Designing an antibody Fv against Pichia replication factor A protein 3

The surface that the starting antibody covered on Pichia replication factor A protein 3 consisted mainly of strands bearing hydrophobic side chains, next to a loop with a lysine and an aspartate side by side. All structures and binding effects described here came from a structure prediction model and are best read as informed estimates, since none was measured.

Target sequence: MESIRVDATLLQQFIGHTVRIIAQVKQVTGNSFVAESNGTVQFTSEADTNELIQGHWYEIVGIVQKDLSIVALQWFDFGENFNASAATKLVEVVHRLPELYYSKD

Starting design: VH: EVQLLESGGGLVQPGGSLRLSCAASGFTLSDFNMAWVRQAPGKGLEWVSLLARTGGLTYYADSVKGRFTISRDNSKNTLFLQMNRLRVEDTAVYFCVRERQPSSDEPDLWGRGTLVTVSS VL: DIQMTQSPSTLSASVGDRVTMTCRASQTILFFLAWYQQKPGKAPKLLIYQASKLESGIPSRFSGSGSGTEFTLTISSLQPDDVATYYCQQNLVDDTFGLGTKVEIK

The two are predicted to dock like this:
């Protein structure tokens, strides 16, 4: 499964695509959660969200929806001591060199 | 009671315009993706347009792009479809639809429809 | 522009028969496929969402399967109440419907 690392500001370009997003979980409610990745993103999941820890950083793999929310397929816990500035720069590098990482729509 | 009620249909000549309204009750319209779906007499369902809950993003079927405009008025909890340069093939019952969200327990919701007839 | 192709266009079966119908997408829509039932003069009713998930209140004789580009709706034992036209819809990018399968009792 090919996936491109993004943040909230890029989601409109990737509607219908599977993406990777590094985000800090802010609130978990039932099958949904909200996380921050240079902007607020809403997520829905088929999997049990009880393992998500508010304040932890995750890499979330999911499918971008028409309303710019993400259907989360899986996630990886990076803990609470993650560097938000590093996450932002990683997204910037990927999109500065698009021919190396993805085809632009 | 949760419901959608369409209005504004009627008879119009080719090249004319109509504006359809869809009043939502029992829920906040802006919390959901909202769509228009039409069905010509004796034919199948055809998606027409969608207004996403977030960001005001709009989507149109190729057959109506450039002629139809979807919008909403949050203060009136009402969805609209402005239909310009109408053609005979636009004749259909038009349904207002609240889309089911992914992984949500809330069901979809359809109005009863409003008839638009485009004829000379 | 995603095209949805349903087959067959008309299906005749006896009460109690296992009935299957198919829906094909012109490109992958992953699992973002819904099935609707429509009876004459009525608004469509959602049966299956996300390819295989049964909507609340829908009888368990209805089931959906598939992913990617090929999808199937199955009625395990056809009942008189199931006479209707069935539509598939992709909802990954926008909302495109198939042309429908009309199910009849012979």
């Amino acid at each position: 499964m090919e996936s491109i690392r993004v943040d909230a500001t890029l989601l409109q370009q990737f509607i219908g695509h599977t993406v990777r997003i590094i985000a800090q979980v802010k609130q978990v409610t039932g099958n949904s959660f909200v996380a921050e990745s240079n902007g607020t993103v809403q997520f829905t999941s088929e999997a049990d969200t009880n393992e998500l820890i508010q304040g932890h950083w995750y890499e979330i793999v999911g499918i971008v929806q028409k309303d710019l929310s993400i259907v989360a397929l899986q996630w990886f816990d990076f803990g609470e001591n993650f560097n938000a500035s590093a996450a932002t720069k990683l997204v910037e590098v990927v999109h500065r060199l698009p021919e190396l990482y993805y085809s632009k729509d | 009671e949760v419901q959608l009620l369409e209005s504004g249909g009627g008879l119009v000549q080719p090249g004319g315009s109509l504006r359809l309204s869809c009043a939502a009750s029992g829920f906040t319209l802006s919390d959901f993706n909202m769509a228009w779906v039409r069905q010509a007499p004796g034919k199948g369902l055809e998606w027409v347009s969608l207004l996403a809950r977030t960001g005001g993003l709009t989507y149109y079927a190729d057959s109506v792009k450039g002629r139809f405009t979807i919008s909403r008025d949050n203060s009136k909890n009402t969805l609209f479809l402005q239909m310009n340069r109408l053609r005979v093939e636009d004749t259909a019952v038009y349904f207002c639809v609240r889309e089911r969200q992914p992984s949500s327990d809330e069901p979809d919701l359809w109005g009863r429809g409003t008839l638009v007839t485009v004829s000379s | 522009d995603i095209q949805m192709t349903q087959s067959p266009s008309t299906l005749s079966a006896s009460v109690g028969d296992r009935v299957t119908m198919t829906c094909r997408a012109s490109q992958t829509i992953l699992f973002f496929l819904a099935w609707y039932q429509q009876k004459p003069g009525k608004a469509p009713k959602l049966l299956i969402y996300q390819a295989s998930k049964l909507e609340s209140g829908i009888p368990s004789r209805f089931s959906g399967s598939g992913s990617g580009t090929e999808f199937t709706l199955t009625i395990s034992s056809l009942q008189p109440d199931d006479v209707a036209t069935y539509y598939c819809q992709q909802n990954l990018v926008d909302d495109t419907f198939g042309l429908g399968t009309k199910v009849e009792i012979k």

Residues are numbered sequentially along each chain, without an antibody numbering scheme. Binder residues are labelled heavy or light, and all others belong to the target.

At the start, the heavy chain surrounded the Lys66–Asp67 loop and reached Leu68 and Gln12. The first light-chain loop, CDR-L1, lay over Ile63, Val71 and Leu73. Each mutant was made from, and compared with, the best design so far.

Mutant 1. Heavy Asn33His with light Asp94Glu gave much poorer predicted binding. Heavy Asn33, in CDR-H1, had only brushed Asp67, and light Asp94, in CDR-L3, had only brushed Lys66. The mutant could not be placed reliably on the target. Both replacements were larger and may have crowded the charged loop, but their effects could not be separated. The starting design was kept.

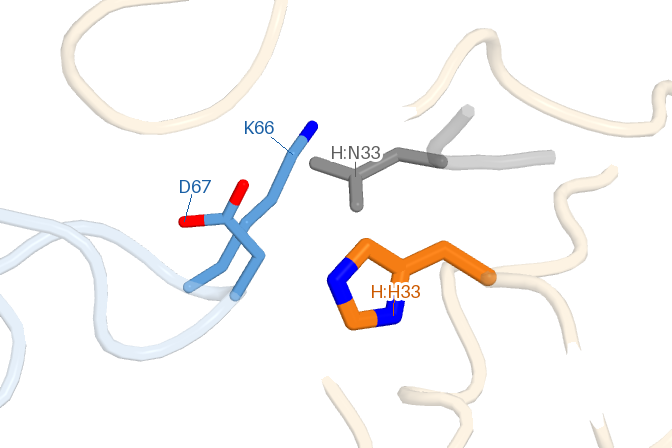
Heavy Asn33His is shown near Lys66 and Asp67, with the old side chain gray, the new one orange and target residues blue, as in all close-ups. The close-ups each come from a single predicted structure, whose polar contacts are dashed; the text counts only contacts that most of the models share.

Mutant 2. Heavy Pro107Arg with light Phe32Met produced tighter predicted binding. Heavy 107, in CDR-H3, had no lasting target contact in either form. Light Phe32 had rested on Ile63, Gln65 and Val71, whereas the slimmer, flexible methionine rested on Val71 alone. The binder shifted: heavy Asn33 now hydrogen-bonded to and packed against Asp67, and heavy Thr54 reached Leu68. Heavy Glu99 lost its salt bridge to Lys66, heavy Pro102 left Val71, and heavy Arg53 stopped packing on Asp67. Removing the rigid ring may have allowed a better seating, although neither substitution was tested alone. Both were carried forward.

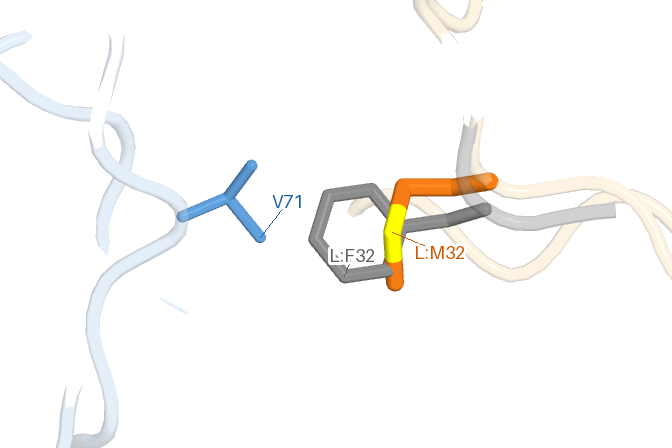
Light Phe32Met is shown beside Val71, with the old binder laid onto the new pose.

Mutant 3. Heavy Ala52Met with heavy Tyr59Ile left the predicted hold on the target far looser. In CDR-H2, heavy Ala52 had sat against Asp67, while heavy Tyr59 had packed along Lys66 and hydrogen-bonded to its backbone. No dependable pose emerged. Methionine may have been too large for the alanine's space, and isoleucine had no hydroxyl to offer. The pair was dropped.

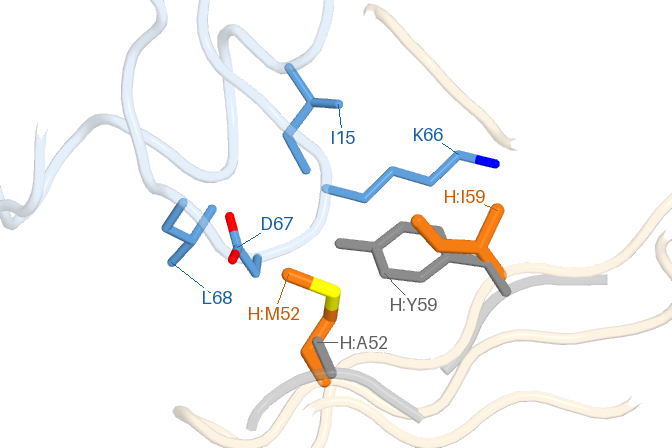
Heavy Ala52Met and Tyr59Ile, laid onto the earlier design's pose, are shown with Ile15, Lys66, Asp67 and Leu68.

Mutant 4. With light Val93Arg, computed binding strength seemed lower than for the best design so far. The valine, in CDR-L3, had packed on Gly16 and formed a backbone hydrogen bond to Gln65. Arginine kept the packing but lost that bond, and the salt bridge to Lys66 passed from light Asp94 to light Asp95. Since backbone atoms made the lost bond, the long, charged side chain probably acted by displacing the loop. Valine stayed.

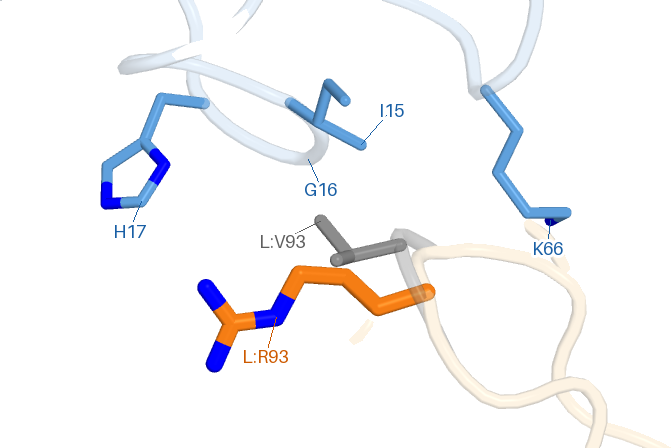
Light Val93Arg is shown with Ile15, Gly16, His17 and Lys66, the old binder laid onto the new pose.

Mutant 5. With heavy Tyr59Ile alone, the modelled grip loosened sharply. Isoleucine still packed on Lys66 but could not replace the tyrosine's hydrogen bond to the backbone. Nearby, heavy Asn33 and heavy Ala52 stopped packing on Asp67, and heavy Arg53 lost its salt bridge there. The tyrosine therefore seemed to position the heavy chain against the whole loop, and it was retained. Its loss could by itself account for a large drop like that of mutant 3.

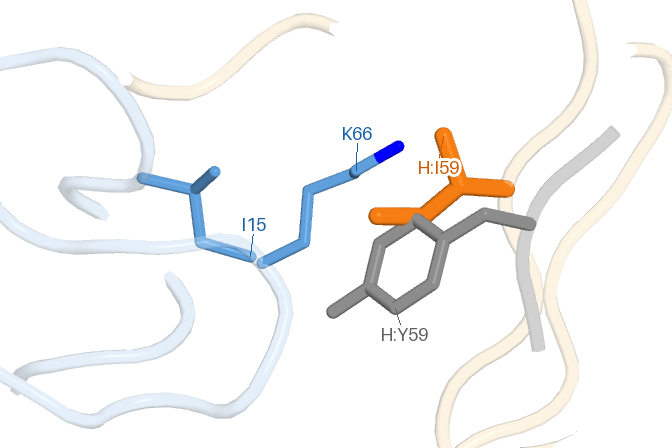
Heavy Tyr59Ile is shown beside Ile15 and Lys66.

Mutant 6. Heavy Tyr59Glu with light Phe31Gln gave much poorer predicted binding. In the current pose, light Phe31 had spread its ring over Thr44, Ser45, Glu46 and Val71. The mutant had no trustworthy placement, so its contacts were unknown. Glutamate might in principle attract Lys66, but it lacks tyrosine's flat surface and cannot donate a hydrogen bond when charged. With both rings removed at once, the loss could not be apportioned, and neither substitution was kept.

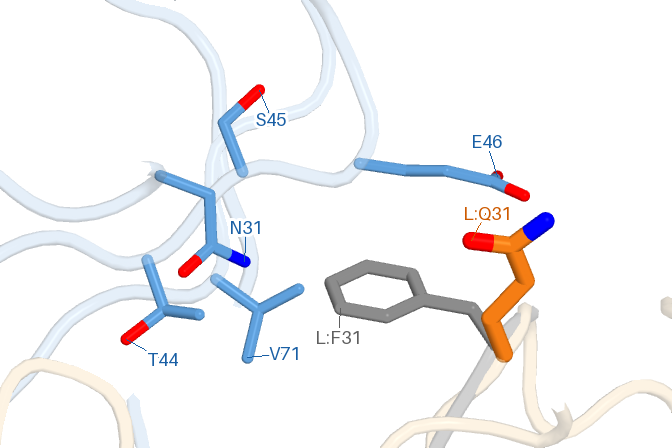
Light Phe31Gln, laid onto the earlier design's pose, is shown with Asn31, Thr44, Ser45, Glu46 and Val71.

Mutant 7. Heavy Leu50Phe with light Leu92Lys produced far looser predicted binding. Heavy Leu50 had leaned on Lys66, and light Leu92 on Ile63 and Val71. The model found no convincing arrangement for the new complex. Phenylalanine may have crowded Lys66, or the new lysine may have paid the cost of burying a charge on hydrophobic surface. Both leucines stayed.

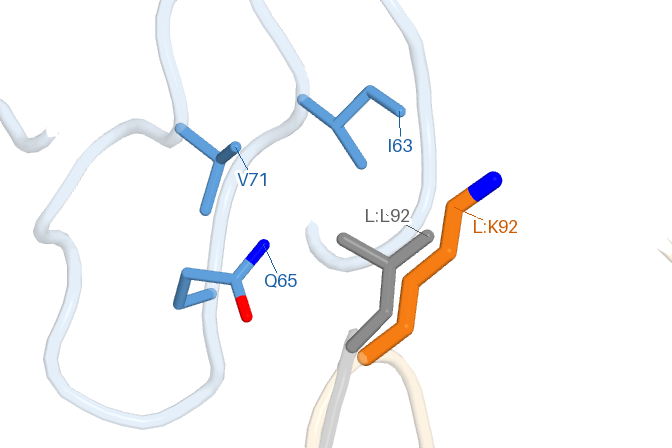
Light Leu92Lys, laid onto the earlier design's pose, is shown with Ile63, Gln65 and Val71.

Mutant 8. Heavy Tyr59Val with light Lys53Asp left the predicted hold much looser. Heavy Tyr59 had held Lys66, and light Lys53, in CDR-L2, had hydrogen-bonded to the target's Asn31. The resulting pose was too uncertain to read. Valine, like isoleucine, lacks the tyrosine's reach and hydroxyl, which probably mattered, while the contribution of the charge reversal remained unknown. Neither was adopted.

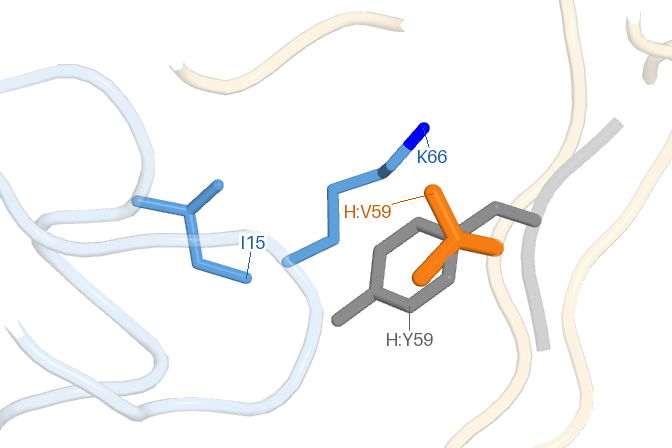
Heavy Tyr59Val is shown beside Ile15 and Lys66.

Mutant 9. For heavy Ala52Met with heavy Tyr59Arg, computed binding strength seemed far lower. The old contacts with Asp67 and Lys66 gave way to no well-defined pose. Arginine can donate hydrogen bonds, but it is flexible and would bring positive charge close to Lys66. Methionine was again present without a separate test, so its share was unclear. The pair was discarded.

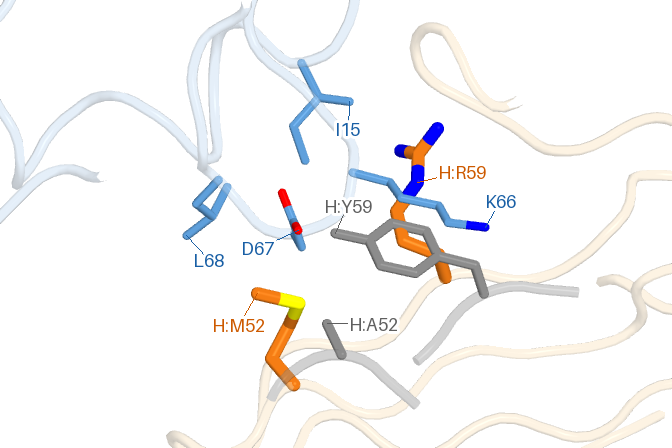
Heavy Ala52Met and Tyr59Arg are shown with Ile15, Lys66, Asp67 and Leu68.

Mutant 10. With heavy Arg53His, the modelled grip tightened. The arginine, in CDR-H2, had formed a salt bridge with Asp67, whereas histidine only grazed that residue. Neighbouring heavy Thr54 gained packing against it. Exposed salt bridges often contribute little because water competes for both charges, and the shorter side chain may have let the loop settle closer. The substitution was carried forward.

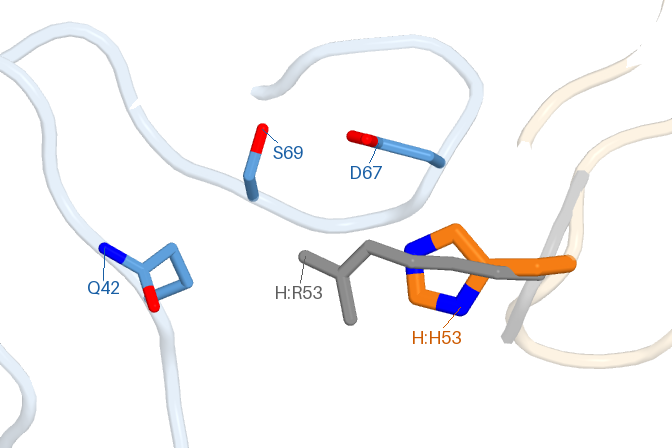
Heavy Arg53His is shown with Gln42, Asp67 and Ser69.

Mutant 11. Heavy Ser103Arg, light Gln50Ser and light Asn91Leu together gave much poorer predicted binding. Heavy Ser103, in CDR-H3, had skimmed Ser32 and Gln42, and the arginine packed on Gln42. Light Gln50 had hydrogen-bonded to Asn31, but the shorter serine made no stable contact, and light Lys53 also lost its bond to Asn31. Light 91 remained at the fringe of Gln65. Releasing Asn31 was a plausible cause, though no substitution was isolated. None was kept.

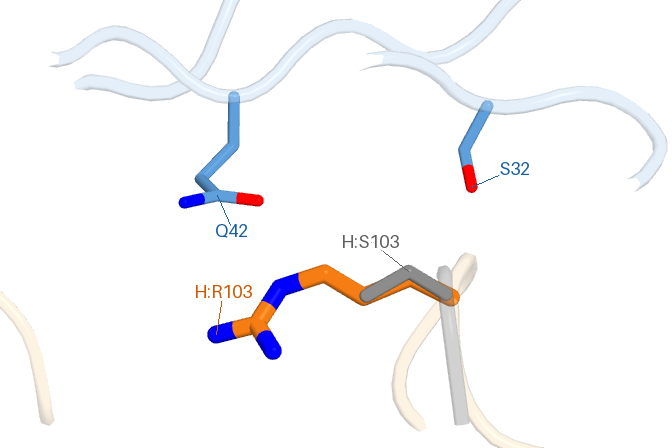
Heavy Ser103Arg is shown with Ser32 and Gln42.

Mutant 12. Light Phe31Gln alone produced far looser predicted binding. Without the ring that had covered Thr44, Ser45, Glu46 and Val71, the binder could not be reliably positioned. Although much of this patch was polar, it apparently needed a broad surface against its backbone and side-chain carbons, which flexible glutamine could not supply. Phenylalanine stayed, and mutant 6 could now be seen to have contained a substitution that was damaging by itself.

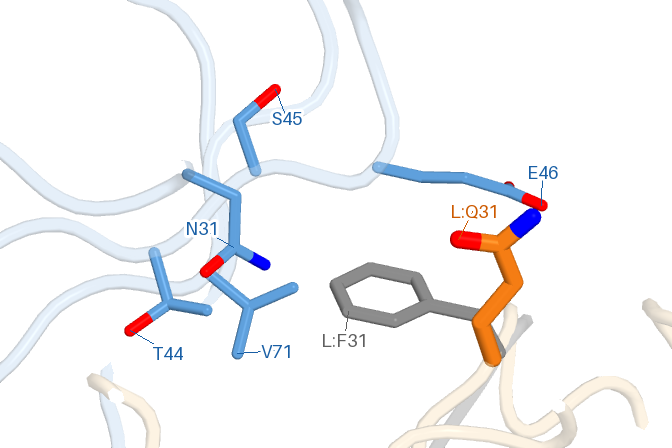
Light Phe31Gln, laid onto the earlier design's pose, is shown against Asn31, Thr44, Ser45, Glu46 and Val71.

Mutant 13. Heavy Gly55Phe, light Leu30Tyr and light Gln50Ile left the predicted hold tighter. Heavy Gly55, in CDR-H2, had made no persistent contact, whereas phenylalanine packed on Leu68. Light Leu30 had touched Leu73, and tyrosine covered Ile63 as well. At light 50, isoleucine exchanged the hydrogen bond to Asn31 for packing against it. Burying more nonpolar surface probably helped, but the credit belonged to the set, and all three were carried forward.

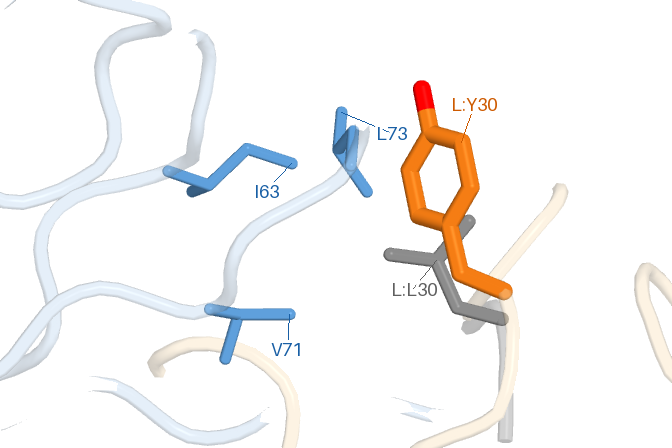
Light Leu30Tyr is shown with Ile63, Val71 and Leu73.

Mutant 14. With heavy Ser103Phe, computed binding strength seemed lower. Serine had only skimmed Ser32, while phenylalanine packed on Thr44, Ser45, Glu46 and Val71 and made a backbone hydrogen bond to Asn31. This was the patch light Phe31 had occupied, and the binder shifted. Heavy Glu99 regained Lys66, heavy Pro102 regained Val71, and light Tyr30 hydrogen-bonded to Thr18. However, heavy Asn33 lost its bond to Asp67, heavy Leu57 left Gln12, and light Tyr30 left Leu73. The new contacts apparently did not repay the disturbed seating, so serine stayed.

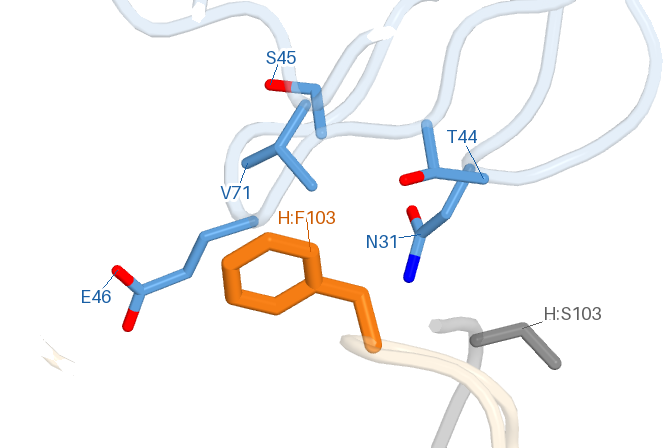
Heavy Ser103Phe is shown with Asn31, Thr44, Ser45, Glu46 and Val71, the old binder laid onto the new pose.

Mutant 15. With heavy Ser103Phe, heavy Asp108Glu and light Ile50His, the modelled grip loosened greatly. Heavy Phe103 packed on Asn31, Thr44, Ser45 and Glu46, and the binder again moved. Heavy 108 stayed out of steady contact, and light His50 lost the isoleucine's packing on Asn31. Heavy Tyr59 reached Ile15, light Tyr30 reached Thr18 and light Phe31 reached Leu73, but heavy Asn33 lost its bond to Asp67, heavy Thr54 its packing there, and heavy Leu57 its contact with Gln12. Losing the isoleucine may have compounded the cost of the shift, though it was not tested separately. The set was dropped.

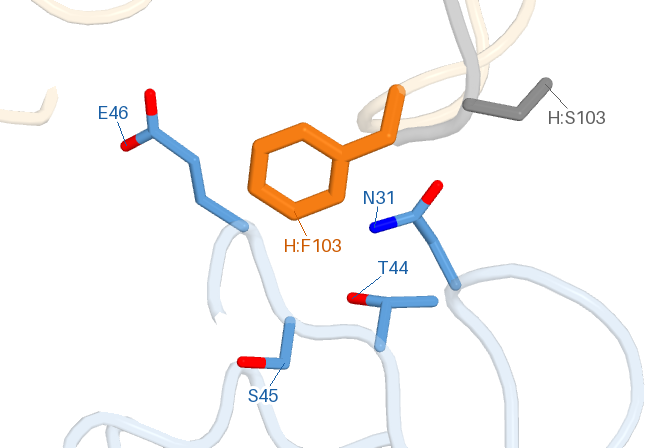
Heavy Ser103Phe, with the old binder laid onto the new pose, is shown beside Asn31, Thr44, Ser45 and Glu46.

The best design overall was mutant 13, carrying heavy Arg53His, Gly55Phe and Pro107Arg, and light Leu30Tyr, Phe32Met and Gln50Ile. It was predicted to bind far better than the start, with a confidently modelled interface.

Final design: VH: EVQLLESGGGLVQPGGSLRLSCAASGFTLSDFNMAWVRQAPGKGLEWVSLLAHTFGLTYYADSVKGRFTISRDNSKNTLFLQMNRLRVEDTAVYFCVRERQPSSDERDLWGRGTLVTVSS VL: DIQMTQSPSTLSASVGDRVTMTCRASQTIYFMLAWYQQKPGKAPKLLIYIASKLESGIPSRFSGSGSGTEFTLTISSLQPDDVATYYCQQNLVDDTFGLGTKVEIK

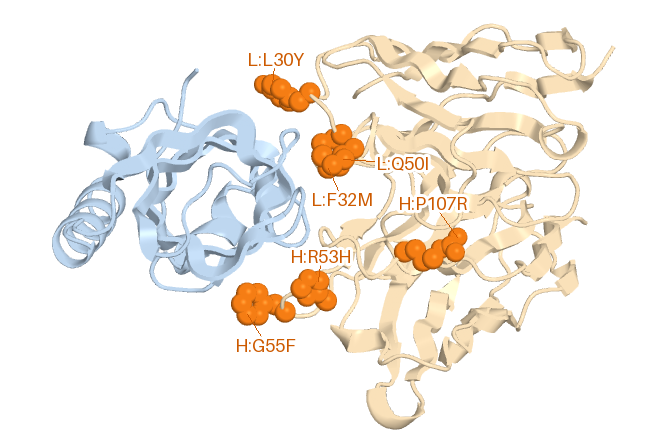
The whole final complex is shown with the target pale blue, the binder pale orange and side chains that differ from the start as orange spheres.

For this target, the predictions favored two aromatic anchors, each supported by a single-substitution test: heavy Tyr59, packing along Lys66 and bonding to its backbone, and light Phe31, covering Thr44 to Glu46 and Val71. Around Lys66, the favored design also used heavy Leu50 for packing and light Asp94 for a salt bridge. Around Asp67, it used compact side chains at heavy Asn33, Ala52 and Thr54, with histidine preferred to arginine at heavy 53. Light Val93 suited the backbone contact with Gln65.

Elsewhere the predictions favored hydrophobic cover, although this evidence came from combined substitutions or retained contacts. Light Tyr30, Met32 and Leu92 covered Ile63, Val71 and Leu73, heavy Phe55 and Leu57 covered Leu68, and light Ile50 lay against Asn31. They argued against replacing either anchor, placing arginine at light 93, or putting a bulky residue at heavy 103, where extra contacts came with losses elsewhere in the interface.